The target is an MmcQ/YjbR family DNA-binding protein from Actinomycetes.

Target sequence: MTEGATPTWSADADAHAQKCLRRVRGICLPFPGAAEKVSHGSPTFYTRKVFAVFGGSLKGDHDAPVARNALLFLPDESEREALVQDDCFFVPAYLGPAGWLGLSFHRVGDVDRVDWDEVAELVEMSYRLTAPVTLIRELDGQAGSTRGR

Starting minibinder sequence: MFTKEEVKKIAEILAEVLKEKGFKAVIKPEPYKGGLIALIIVKDKKGNIDIGEISTRSNDPEDAFYHLNLKGNDKAYDEVSERFLKKLKEYLSQ

In silico complex, binder last:
């Protein structure tokens, strides 16, 4: 657990977060059966189950900027320990003990410098761990489709 | 929006359904943005942990189980979901 010292949420940070959210929507919503709603104040992407959330919090700091501009996702258990070695990842409040991780966009500072291919891979991993088999089969049938090429 | 009493009851219903299906389930209520969040902490026989959540800020009582994955056990998830939604509907129609 890393203690952060990011005391303010600027207009620039907010603009960056909104750009990141648009990118996250562009990744999440094309998945079969995906929908968006606001859950506990955060944009939330789900089929039957939630597979991604935009924005989270840290234990003891519900307003931490590092978690506010972030993707929350469920990693494969075997991947989790390796992912947390990178300081862009964090353990979110509430969902962390269930295995969820956050990937912060806040410290990158520029939407175009975020590795959106990595984000898409992480979202797909979370989707495959949560979505019904029928939707996963539909996704696999989309292999070679035009989305994201 | 739900009252604190509704949040606790929704969490209790989900926890009881989970126990009927062989999971360990406990409810941990915490202060949350001037209201309450109830965490439903779920453990399977292998010790895997999952967490459901419902709060006074929720607009959908089904939020209590949408974050649950039950380690991809879709049969158990569907059985819990069906039973929970039935009991939830009975409670909310009172």
């Amino acid at each position: 657990m890393t203690e952060g010292a990011t005391p303010t949420w600027s207009a620039d940070a907010d603009a960056h977060a909104q750009k990141c959210l648009r990118r996250v929507r562009g990744i999440c919503l094309p998945f079969p059966g995906a929908a968006e709603k606001v859950s506990h104040g955060s944009p939330t992407f789900y089929t039957r189950k939630v597979f991604a959330v935009f924005g989270g919090s840290l234990k003891g700091d519900h307003d931490a900027p590092v978690a506010r501009n972030a993707l929350l996702f469920l990693p494969d258990e075997s991947e989790r320990e390796a992912l947390v070695q990178d300081d862009c990842f964090f353990v979110p409040a509430y969902l962390g003990p269930a295995g969820w991780l956050g990937l912060s966009f806040h410290r990158v500072g520029d939407v175009d410098r975020v590795d959106w291919d990595e984000v898409a891979e992480l979202v797909e991993m979370s989707y495959r761990l949560t979505a019904p088999v029928t939707l996963i089969r539909e996704l696999d049938g989309q292999a070679g489709s035009t989305r994201g090429r | 929006m739900f009252t604190k009493e509704e949040v606790k009851k929704i969490a209790e219903i989900l926890a009881e359904v989970l126990k009927e299906k062989g999971f360990k389930a406990v409810i941990k209520p915490e202060p949350y943005k001037g209201g309450l969040i109830a965490l439903i902490i779920v453990k399977d026989k292998k010790g895997n942990i999952d967490i459901g959540e419902i709060s006074t800020r929720s607009n959908d009582p089904e939020d209590a189980f949408y974050h649950l994955n039950l380690k991809g056990n879709d049969k158990a998830y569907d059985e819990v979901s069906e039973r929970f939604l039935k009991k939830l509907k009975e409670y909310l129609s009172q």

All structures and outcomes here are computed predictions, untested by experiment.

The first candidate makes two swaps in the starting binder, I49→E and Y77→F. I49, on strand 3, only grazes target P97 and A98. Y77, on helix 3, lies against target R48 and K49 and hydrogen-bonds to the R48 backbone. Predicted affinity falls, and neither swap is kept. E49 finds no lasting partner, while F77 keeps the packing without the hydrogen bond. The missing hydroxyl may cost something, though so may a charge placed near a nonpolar patch.

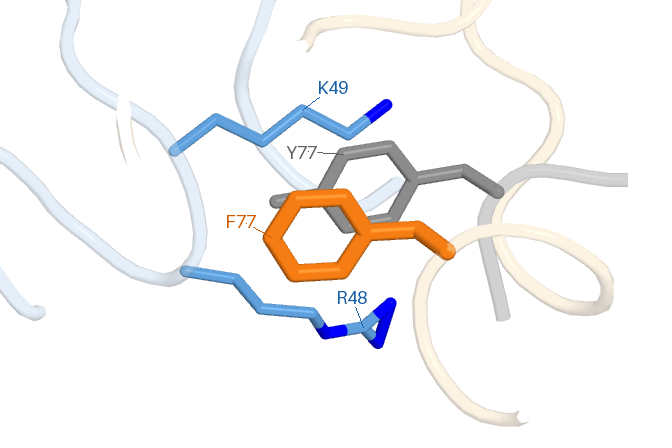
Binder Y77→F beside target R48 and K49, with the old side chain in gray, the new one in orange and target residues in blue. In every panel, a dashed line is a polar contact in that particular model; the description keeps to bonds found in a majority of the models.

The next candidate pairs N69→E with Y77→F. Binder N69, in a loop, touches target L74 and hydrogen-bonds to target K49 through both backbone and side chain, while Y77 bonds to the backbone of target R48. This is expected to be a weaker binder, so the starting design stays. E69 retains only the backbone bond, and F77 again packs without bonding. Glutamate forms no salt bridge with the target lysine, which suggests that fit matters more here than opposite charge.

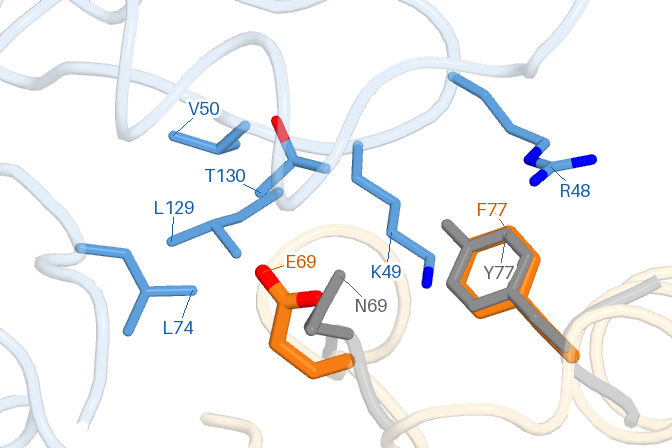
Binder N69→E and Y77→F, with target R48, K49, V50 and L74.

E53→Q changes a strand 3 residue that rests on target H40, and H67→F changes a binder loop residue that touches target V50 and L95. Predicted affinity rises, making this the best design so far. Q53 stays against target H40 and adds a backbone hydrogen bond to it. F67 keeps the histidine's partners and also reaches target S39, H40 and V53. A nonpolar ring plausibly suits these valines and the leucine, but the gain could equally come from the neutral glutamine.

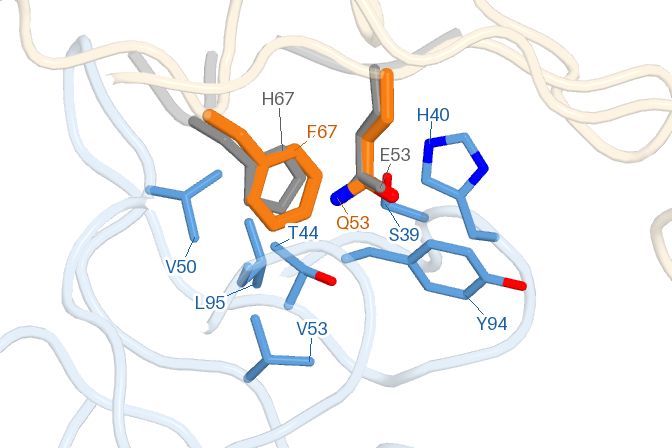
Binder H67→F and E53→Q among target S39, H40, V50, V53 and L95.

On that design, I51→V and N69→S shorten two side chains. Binder I51, on strand 3, covers target P97 and A98, and N69 packs and hydrogen-bonds with target K49. The candidate is expected to bind more weakly and is set aside. V51 still meets both partners, whereas S69 holds only the backbone bond. Serine is probably too short to replace the amide, although the smaller valine may contribute.

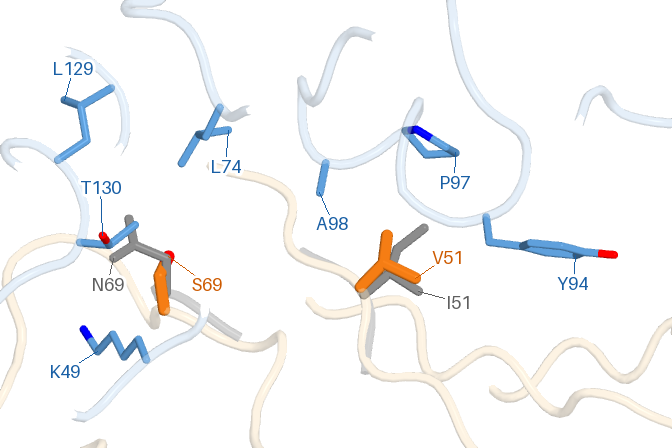
Binder I51→V and N69→S, with target K49, L74, P97 and A98.

S55→Q and Y77→D come next. Binder S55, on strand 3, hydrogen-bonds to target H40, and Y77 lies along target R48 and K49. Predicted affinity falls sharply, and both swaps are dropped. The binder cannot be placed reliably, so its new contacts are unknown. Glutamine may crowd a site that suits serine, or aspartate may lack the surface to cover the long target side chains.

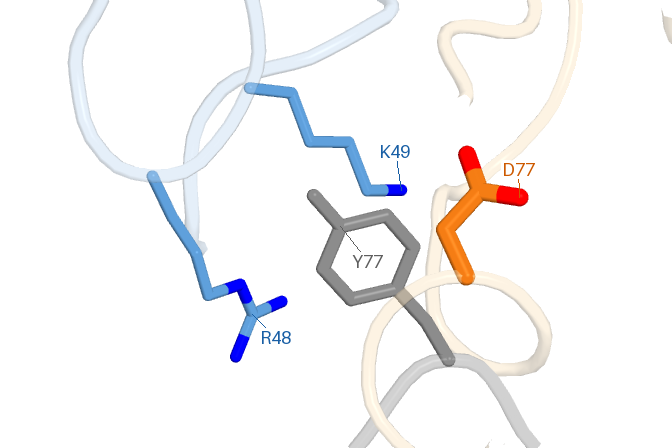
Binder Y77→D near target R48 and K49, with the variant laid onto the earlier design's pose.

Another candidate combines E30→I with F67→N. Binder E30, on strand 1, brushes target Y94, while F67 sits among target S39, H40, V50, V53 and L95. A much weaker binder is expected, leaving the best design so far unchanged. No dependable arrangement of the complex emerges. Losing the ring's packing is one possible cause and losing the strand's charge is another, and this pair cannot separate them.

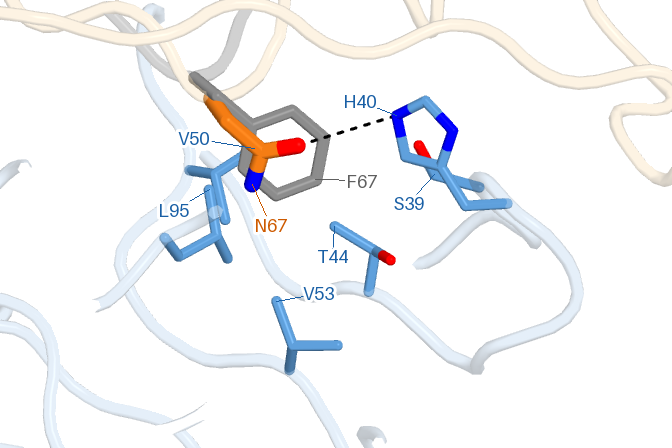
Binder F67→N, with target S39, H40, V50, V53 and L95.

D63→G and D78→N each replace a binder aspartate. D63, on helix 2, forms a salt bridge with target K37 and a hydrogen bond with target S39. D78, on helix 3, pairs with target R48. There is a large fall in predicted affinity, so the aspartates stay. G63 and N78 make only glancing contact with their former basic partners. The lost salt bridges are the likely reason, and glycine may also loosen the helix.

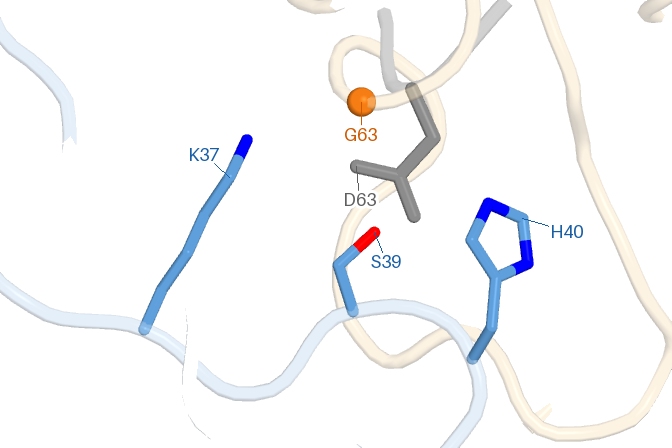
Binder D63→G beside target K37, S39 and H40.

F2→L alters a binder loop residue with no stable target contact, and Y66→I alters a helix 2 residue that leans on target K37 and shares a backbone-to-backbone hydrogen bond with target V50. This candidate is expected to be a stronger binder, and both swaps carry forward. I66 preserves the backbone bond and now packs against V50 in place of K37. A branched aliphatic side chain may complement that valine well, though an indirect effect of L2 cannot be excluded.

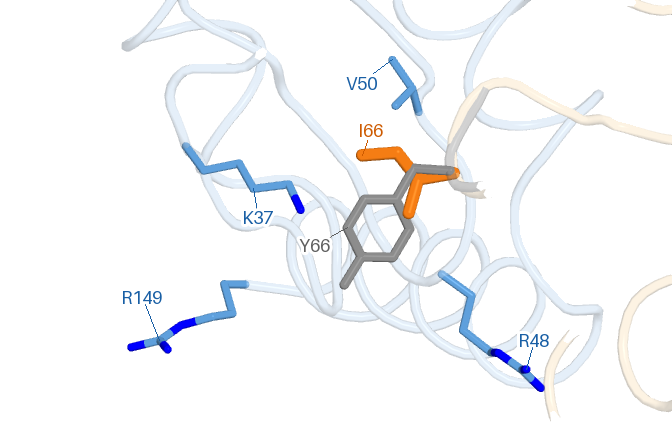
Binder Y66→I, with target K37, R48 and V50.

Q53→R and S55→E put charges on strand 3, where both existing binder residues hydrogen-bond to target H40. Predicted affinity drops steeply, and the pair is discarded. The modelled complex is too uncertain to show contacts. Both replacements are longer as well as charged, so the space around H40 may have trouble accommodating one or both.

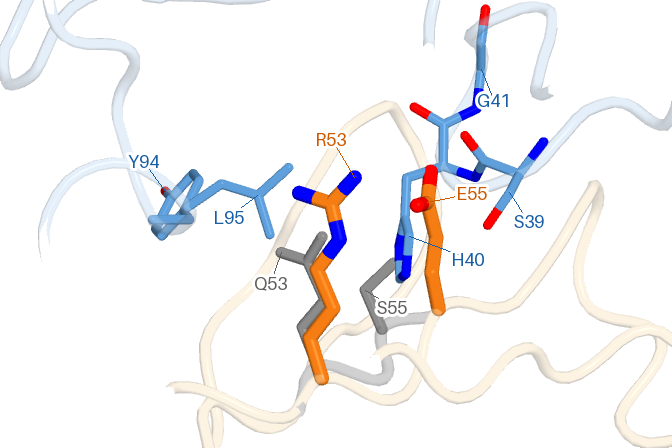
Binder Q53→R and S55→E near target S39, H40 and Y94, with the variant laid onto the earlier design's pose.

The following candidate carries K71→L and D78→Y. In the best design so far, binder loop residue K71 makes a salt bridge with target E77, and D78 makes one with target R48. The result is expected to be a far weaker binder and is not kept. L71 has no persistent contact, and Y78 rests against R48 without a charge to pair with it. Packing apparently cannot make up for the ion pairs, though their separate worth is unknown.

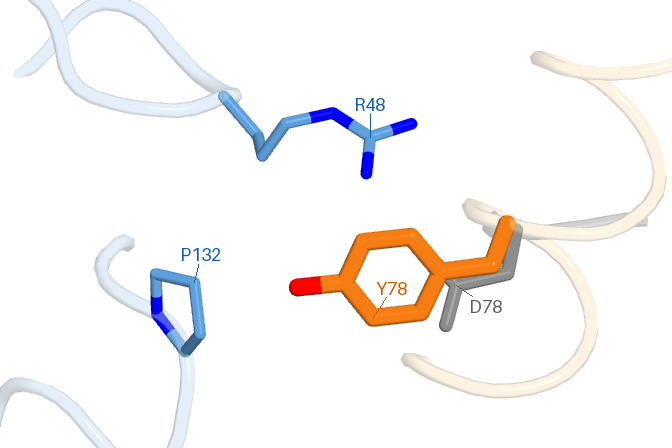
Binder D78→Y beside target R48 and P132.

I51→L reshapes the binder side chain over target P97 and A98, while S58→H enlarges a binder loop residue that hydrogen-bonds to target H40. Predicted affinity falls a long way, and neither is adopted. H58 keeps the hydrogen bond and adds packing on H40, but L51 leaves its patch for target Y94. Branching close to the backbone, which isoleucine and valine share, may help cover P97 and A98. The bulkier histidine could also be responsible.

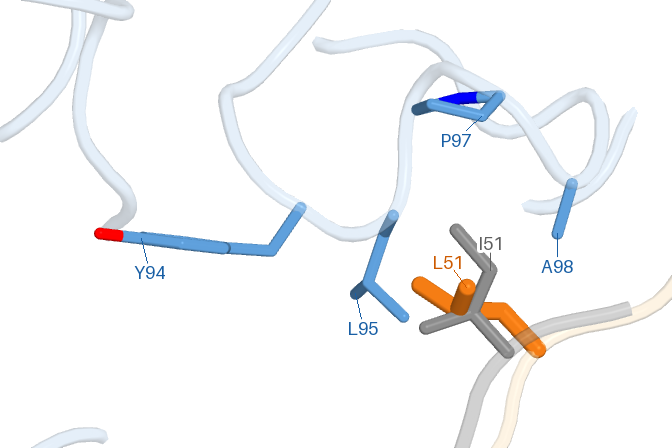
Binder I51→L, with target Y94, L95, P97 and A98.

F67→N and Y77→F now appear together. Binder F67 contacts target S39, H40, V50, V53 and L95, and Y77 packs along target R48 and K49 while bonding to the R48 backbone. Predicted affinity is about unchanged, so the best design so far stands. N67 only skims H40 and V50, and F77 loses the hydrogen bond. The contacts do not explain why this costs so little, and the result cautions against blaming either swap alone for the earlier falls.

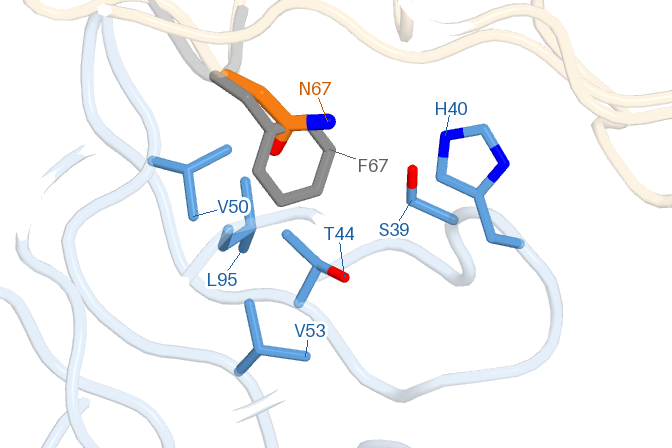
Binder F67→N among target S39, H40, V50, V53 and L95.

D63→R reverses the binder charge that engages target K37 and S39, and Y77→A removes the ring lying on target R48 and K49. This candidate is expected to bind much more weakly and goes no further. It has no trustworthy placement on the target. Repulsion between the new arginine and target K37 is a reasonable guess, perhaps compounded by the packing that alanine cannot supply.

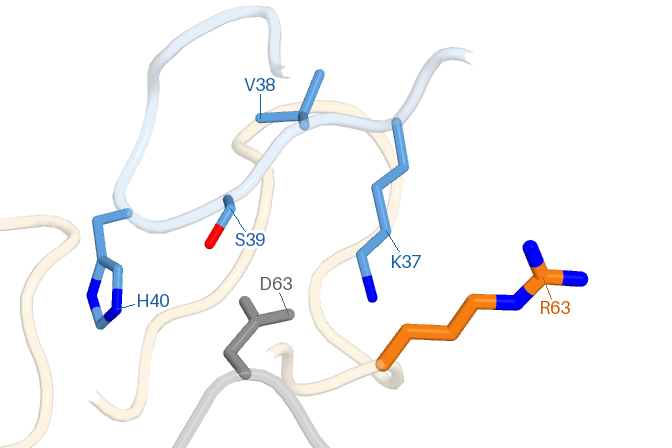
Binder D63→R near target K37 and S39, with the variant laid onto the earlier design's pose.

Two binder loop positions change in Y32→H and F67→L. Y32 lies against target H62 and Y94, and F67 spans the site from target S39 and H40 to V50, V53 and L95. Predicted affinity declines, and the existing residues remain. H32 makes only faint contact with its partners, while L67 keeps just V50 and L95. Reduced packing is a plausible cause. Since asparagine at 67 is tolerated in one pairing, the change at 32 may matter more.

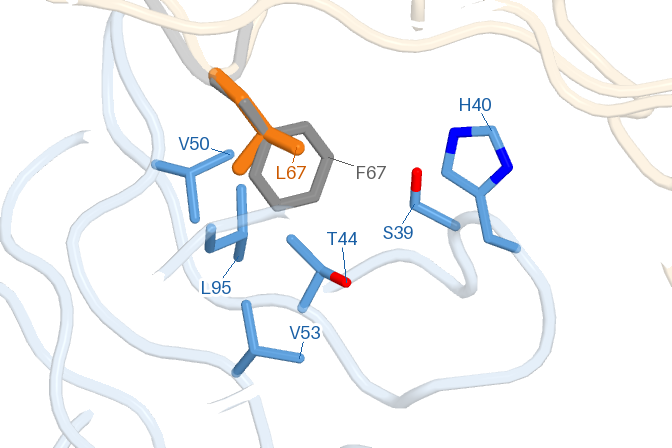
Binder F67→L, with target S39, H40, V50, V53 and L95.

F67→P and Y77→W act on the binder ring beside target H40, V50 and L95 and the one along target R48 and K49. A far weaker binder is predicted, so neither swap is retained. P67 scarcely reaches V50, and W77 hardly meets R48 and K49. Elsewhere, binder K71 loses its salt bridge to target E77, and binder Y32 trades packing on target H62 for a hydrogen bond to the target H40 backbone. Proline's rigid backbone or tryptophan's bulk may shift the wider interface.

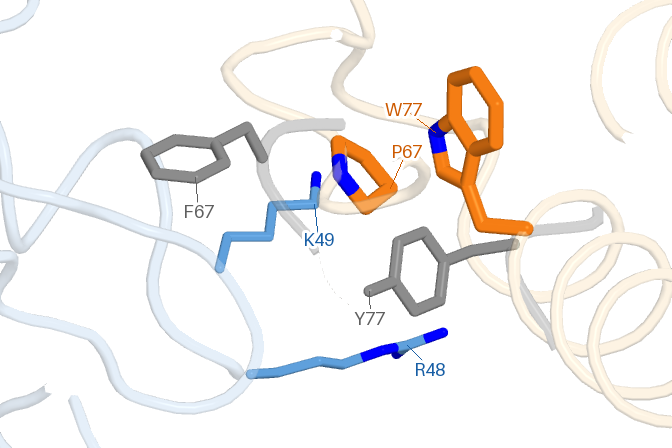
Binder F67→P and Y77→W with target R48 and K49, the old binder laid onto the new pose.

K4→E, on helix 1, and F65→L, on helix 2, change binder residues that have no consistent contact with the target. Predicted affinity rises, and both swaps are kept. Neither new residue engages the target either. Binder Y32 gains a hydrogen bond to the target H40 backbone, while binder Y77 loses its bond to the target R48 backbone. These contacts do not readily explain the gain, which might reflect internal packing or a more negative binder facing a basic site.

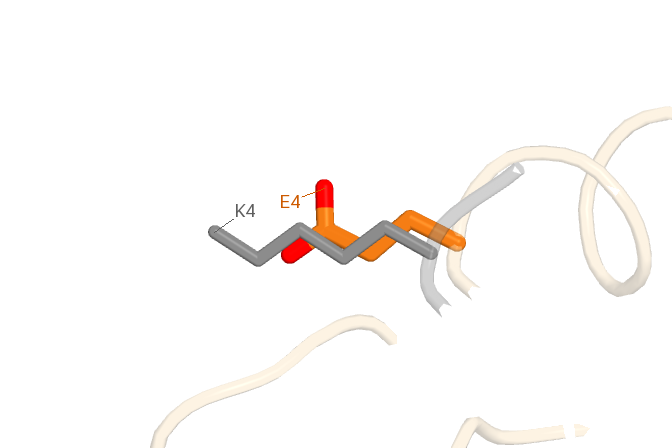
Binder K4→E, with no target residue close enough to be drawn.

The best design overall carries F2→L, K4→E, E53→Q, F65→L, Y66→I and H67→F. It is expected to be a much stronger binder than the start, and its interface is modelled with confidence.

Final sequence: MLTEEEVKKIAEILAEVLKEKGFKAVIKPEPYKGGLIALIIVKDKKGNIDIGQISTRSNDPEDALIFLNLKGNDKAYDEVSERFLKKLKEYLSQ

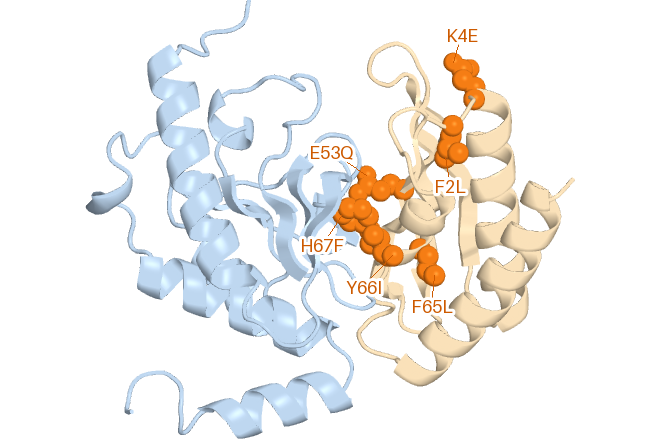
The whole final complex, with the target in pale blue, the binder in pale orange and side chains that differ from the start as orange spheres.

The predictions favor a binder that meets this target's charges with opposite ones. Binder D60 and D63 pair with target K37, D74 with target R48 and K49, D78 with target R48, and K71 with target E77. Neutral polar side chains suit the hydrogen-bonding sites, with binder Q53 and S55 at target H40 and binder N69 at target K49.

Nonpolar packing supplies the rest. Binder Y32, I37 and L39 gather on target Y94, and branched I51 covers target P97 and A98. Binder I66 holds target V50 through both backbone and side chain, while binder Y77 lies along target R48 and K49, where its ring seems more important than its hydrogen bond. Binder F67 fits beside target V50 and L95, although it does not appear indispensable.

Because every swap comes paired with another, the cautions about single positions are inferences. The predictions argue against removing the charges at binder positions 63, 71 and 78, placing long charged residues at 53 and 55, replacing Y32, I51 or N69, putting proline at 67, and making 77 much smaller or bulkier.